# A minibinder for an SdpR family transcription factor

The target is an autorepressor SdpR family transcription factor from bacteria.

Target sequence: MNDVFKALADPTRRAILEMLRKREMTAGEIAAQFSLAKPTLSGHLNVLLGADLVHREREGTTLIYHLKLSVLEEAWLRLASSMKLGQVKSATSQQARNLSSCTTDPTVDPVPSSPSR

Starting binder sequence: SPYLSALRFLRRLLREFGSVAEKRERLAALRFLAAAMRVRASPEYVAKKFPPGSPESNEYRARILTQADDVEAALDQATREVNQ

All structures and effects on binding here are a prediction model's presumably sensible estimates, not measurements.

## Binder helices 1 and 4

Binder S5, in helix 1, only grazes target M83 and K84. Does the S5A variant retain, exceed, or fall short of the starting design's binding? It is predicted to fall short, so the start remains the working design. The variant cannot be placed reliably on the target, which leaves no contacts to explain the loss.

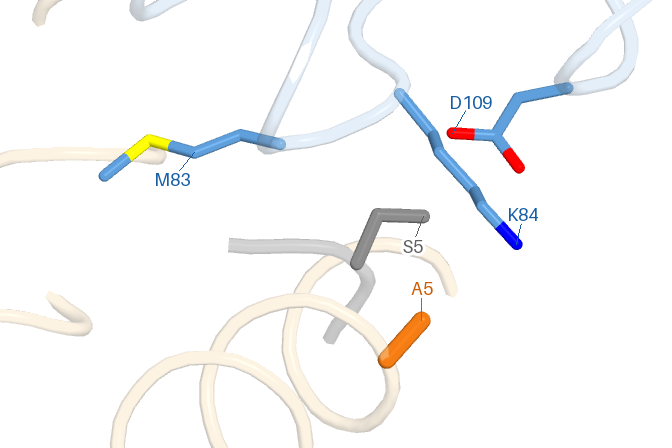
S5A is overlaid on the earlier pose, with the old side chain gray, the new one orange, and target M83, K84 and D109 blue. The close-ups each come from a single predicted structure, whose polar contacts are dashed; a bond that most other predictions lack is treated as absent in the text.

Binder E56, in helix 4, has no consistent contact with the target. Is E56P likely to hurt the interaction? No, it is predicted to help, and E56P joins the working design. P56 makes no lasting contact either, but binder Q67 now packs against target L85. Proline restricts the backbone and may adjust how helix 4 sits, so the benefit is probably indirect.

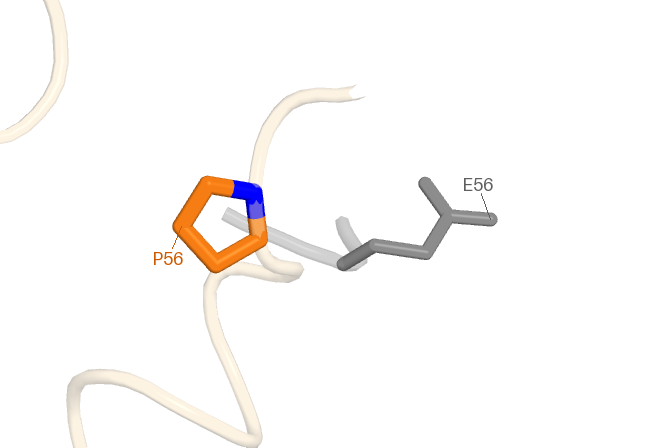
E56P is shown with no target residue near enough to draw.

Neighboring binder P55 also lacks a regular partner on the target. If P55R were made, would binding suffer? Yes, predicted binding would suffer badly, so P55 stays. No dependable bound arrangement emerges. Contacts do not explain this, though the rigid proline may help shape the binder.

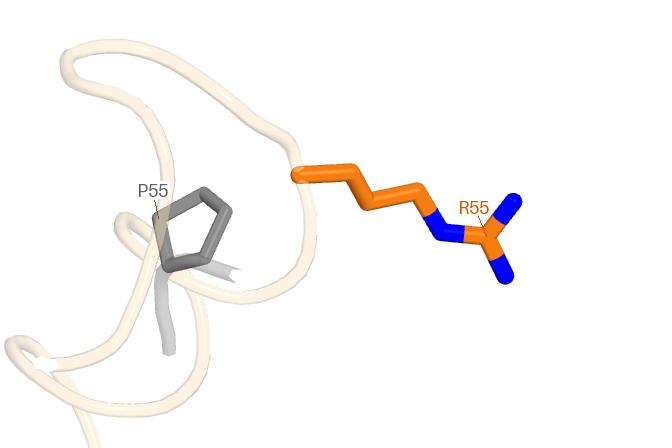
P55R is overlaid on the earlier pose, with no target residue in range.

## Around target E73 and W76

Binder R40, in helix 2, lies against target E73 and forms a salt bridge with it. Does R40T reduce binding? No, it greatly increases predicted binding and is carried forward. T40 rests on target L69, while binder L33 trades target L8 for W76. Binder M37 reaches target E73, and binder Y45 loses its hydrogen bond to that glutamate. A compact threonine may let the helix seat better, outweighing the lost salt bridge.

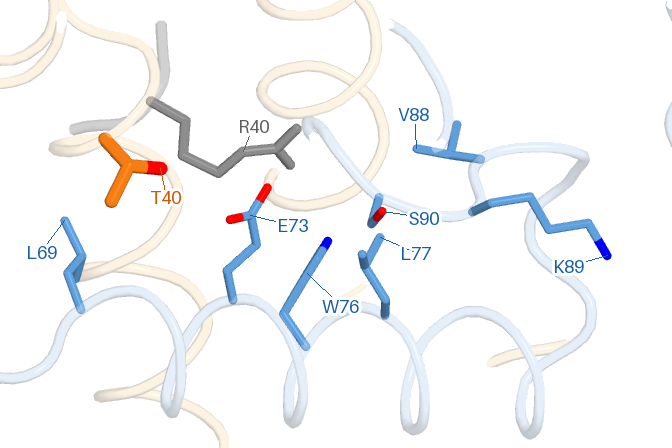
R40T is shown among target residues including L69, E73, W76 and L77.

Binder M37, a helical turn away, now touches target E73 and W76. So if we introduce M37A, does binding go down? No, modelled binding goes up sharply, and the working design takes on M37A. A37 still touches target W76, and the binder shifts: its R26 meets target A9, its A29 meets target F5, and its L33 moves from target F5 to L8. Removing bulk probably lets helix 2 fit more closely along its length.

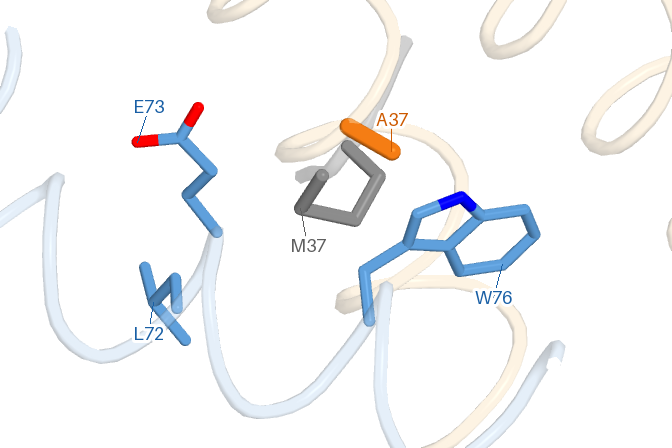
M37A is shown with target L72, E73 and W76.

Binder Y60, in helix 4, hydrogen-bonds to target E73. Does Y60R match, exceed, or fall short of the working design's binding? It falls short in the prediction and is set aside. R60 forms a salt bridge with target E73, touches target V88 and A91, and hydrogen-bonds to the backbone of target K89. Binder Q67 gains a hydrogen bond to the backbone of target L85 but stops packing against target W76. That lost packing may cost more than the new polar contacts return, since those must compete with water.

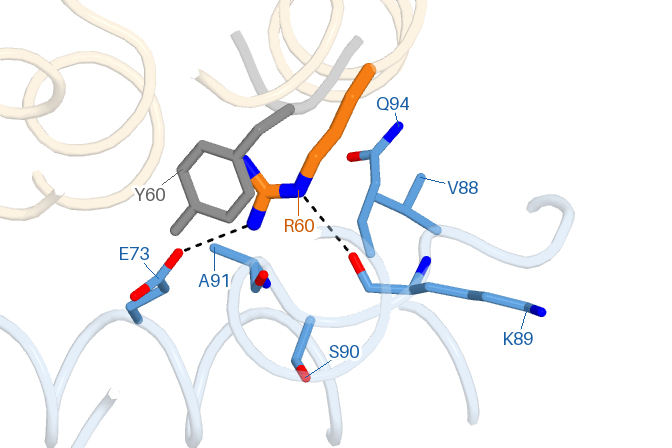
Y60R is shown with target residues including E73, V88, K89 and A91.

Binder K49, in helix 3, makes a salt bridge with target E73. Would you expect K49E to hurt the interaction? Yes, it is predicted to, and K49 stays. E49 has no stable target contact, and binder Y45 loses its hold on target E73. Binder Y60 picks up target K89 and S90, while binder Q67 again trades packing against target W76 for a backbone hydrogen bond to target L85. Reversing the charge likely turns attraction to target E73 into repulsion.

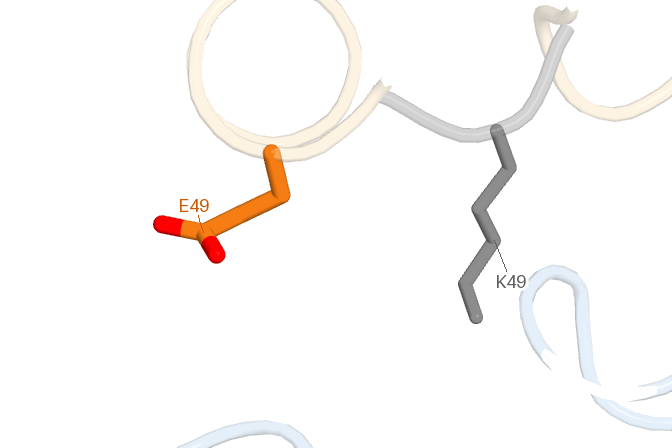
K49E is shown with no target residue close enough to appear.

## Along binder helix 2

Binder L30 sits against target F5 and L79. If L30Y were made, would binding suffer? No, it is expected to hold steady, and the working design keeps L30. Y30 touches the same pair in a shifted pose. Binder L33 gains target F5, while binder R26 and A29 lose it, and R26 also leaves target A9. The ring seems to be accommodated without net benefit.

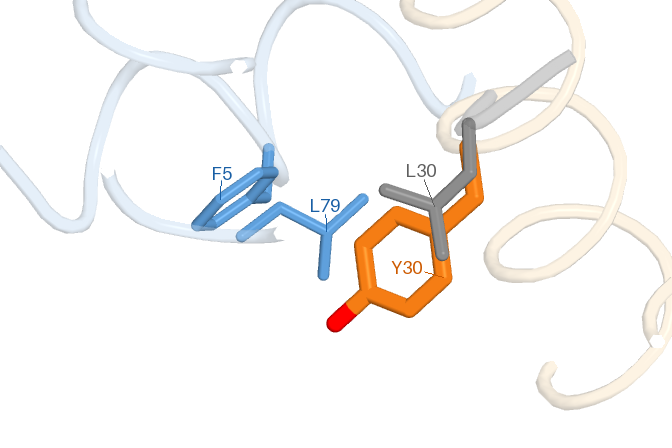
L30Y is shown with target F5 and L79.

Binder L33 nestles among target L8, L72, A75, W76 and L79. Does L33M reduce binding? No, computed binding holds, though the mutation is not kept. M33 retains these partners except target L72, and binder A6 loses target M83. Flexible, nonpolar methionine appears to be a fair substitute for leucine here.

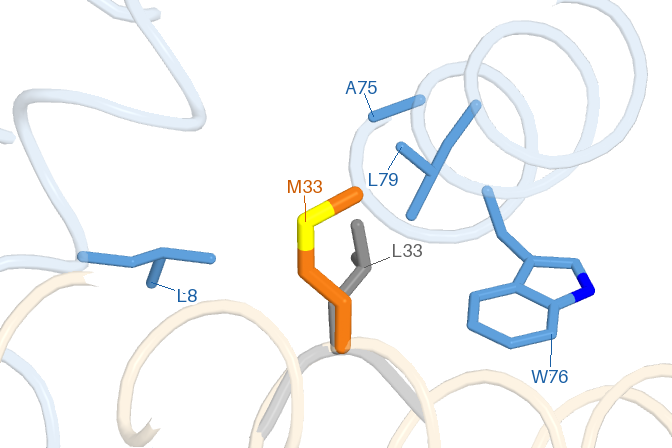
L33M is shown with target L8, A75, W76 and L79.

Binder F32 lays its ring against target L8, R14, L17 and L72. So if we introduce F32N, does binding go down? Yes, predicted binding drops steeply, and F32 stays. N32 offers only a hydrogen bond to target R14. The pose moves, breaking the salt bridge from binder E25 to target R14 and separating binder A6 and R26 from target M83 and A9, respectively. A short polar amide probably cannot replace the ring's broad nonpolar surface.

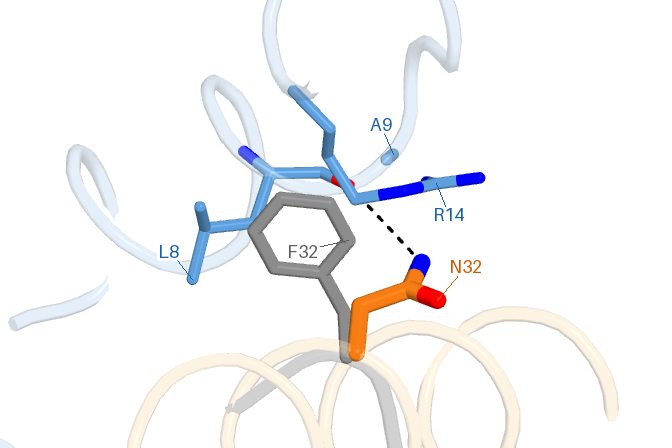
F32N is shown with target L8, A9 and R14.

F32Q puts a longer amide in place of that same ring. Does this variant retain, exceed, or fall short of the working design's binding? It is predicted to fall far short and is dropped. The model finds no convincing placement for it. Together, the two amides suggest that this site needs hydrophobic bulk, which extra reach alone does not supply.

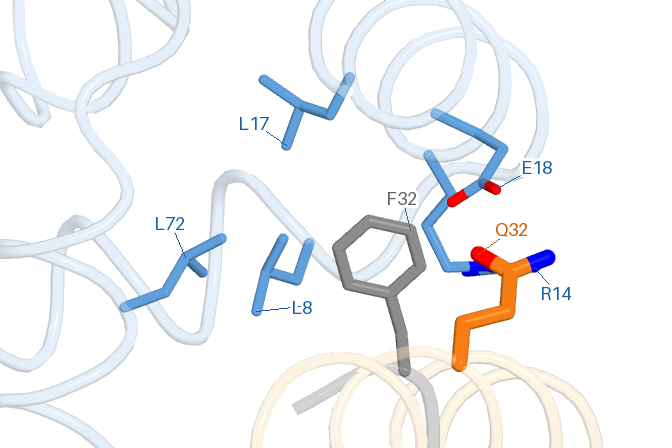
F32Q is overlaid on the earlier pose beside target L8, R14, L17, E18 and L72.

Binder A34 touches target W76. Is A34S likely to hurt the interaction? No, the modelled interaction stays about the same, and A34 remains. S34 also touches target W76, presumably because serine is small enough for the same space.

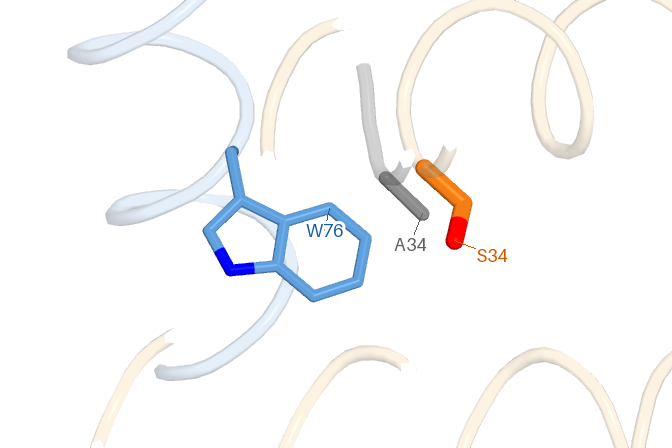
A34S is shown beside target W76.

## Around target F5, L79 and M83

Binder L10, in helix 1, leans on target M83. If L10W were made, would binding suffer? Yes, it is predicted to suffer, so L10 stays. W10 touches both target L79 and M83, but binder L30 loses the former and binder A6 the latter. Binder Q67 gains a hydrogen bond to the backbone of target L85. The large indole may be crowding its neighbors away from their partners.

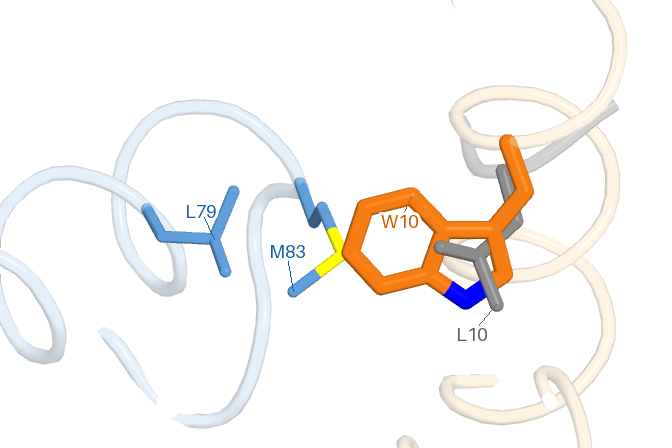
L10W is shown with target L79 and M83.

Binder F17 lies in a loop, without a persistent target contact. Does F17Y reduce binding? No, predicted binding holds, and the working design is unchanged. Y17 merely brushes target F5, so the added hydroxyl probably has little to act on.

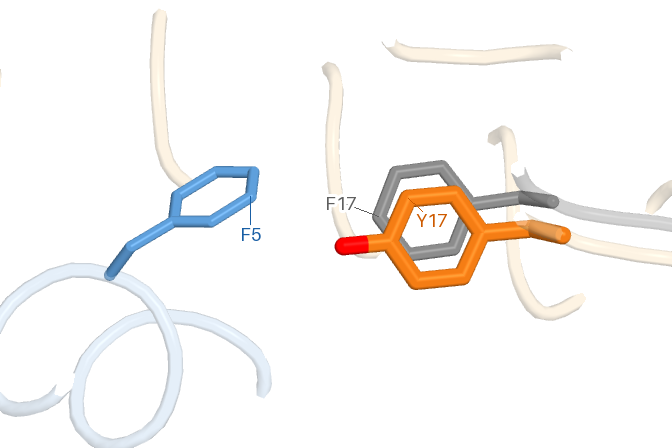
F17Y is shown near target F5.

Back in helix 2, binder L33 still contacts target L8, L72, A75, W76 and L79. So if we introduce L33Q, does binding go down? Yes, computed binding falls heavily, and L33 stays. No trustworthy pose is found. Since methionine, of similar size, is tolerated, the likely problem is burying a polar amide among nonpolar side chains.

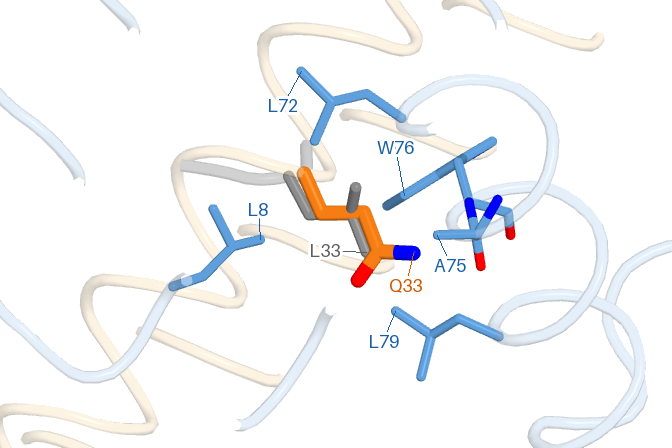
L33Q is overlaid on the earlier pose beside target L8, L72, A75, W76 and L79.

In the working design, binder S5 lightly touches target M83 and L85. Does S5A, made in this background, retain, exceed, or fall short of its binding? It is predicted to retain it, but is not adopted. The pose shifts, and A5 just grazes target M83. The same mutation sets the starting design back, so its effect seems to depend on the rest of the binder.

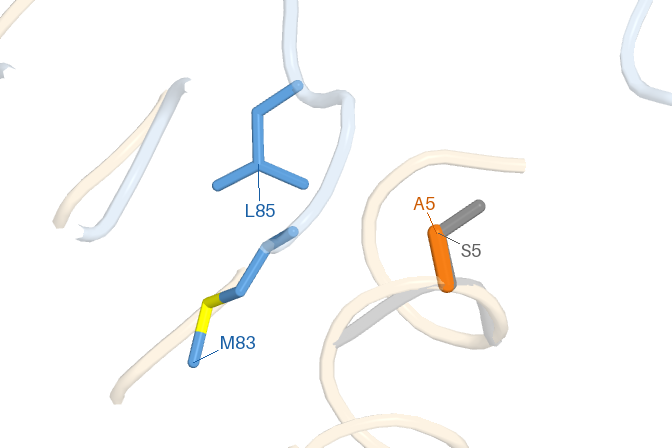
S5A is shown with target M83 and L85.

Binder F9, in helix 1, covers target L79, S82 and M83. Would you expect F9W to hurt the interaction? No, the predicted interaction is about the same, and F9 remains. W9 keeps the same partners, suggesting room for a larger ring but no reward for it.

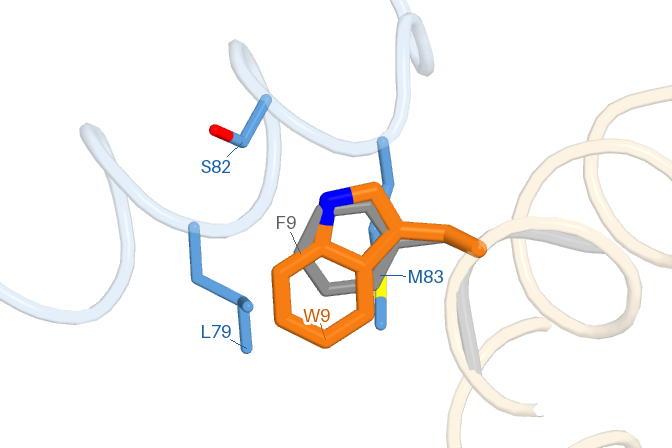
F9W is shown with target L79, S82 and M83.

## The whole interface

The best design carries R40T/M37A/E56P and is predicted to bind far better than the start.

Final binder sequence: SPYLSALRFLRRLLREFGSVAEKRERLAALRFLAAAARVTASPEYVAKKFPPGSPPSNEYRARILTQADDVEAALDQATREVNQ

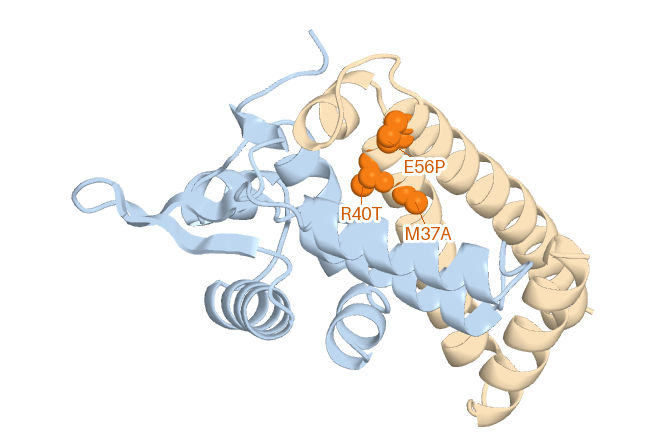
The final complex has the target in pale blue, the binder in pale orange, and the side chains changed by R40T/M37A/E56P as orange spheres.

The predictions favor a nonpolar face on binder helix 2. Binder F32 supplies a large hydrophobic ring against target L8, R14, L17 and L72, while leucine or methionine at binder position 33 fills the patch around target W76 and L79. Farther along, they favor small side chains: alanine at binder position 37, beside target W76, and threonine at 40, against target L69 and E73.

Around this core, they favor binder K49 and Y60 as polar partners for target E73, which binder Y45 also hydrogen-bonds in the final model. Binder Q67, A68 and V71 pack around target W76, and binder F9 and L10 cover target M83. Larger aromatics are tolerated at binder positions 9 and 30, and proline is preferred at 55 and 56 despite making no lasting target contact.

The binder changes that the predictions disfavor are polar amides at 32 or 33, tryptophan at 10, a negative charge at 49, arginine at 40, 55 or 60, and the long methionine at 37.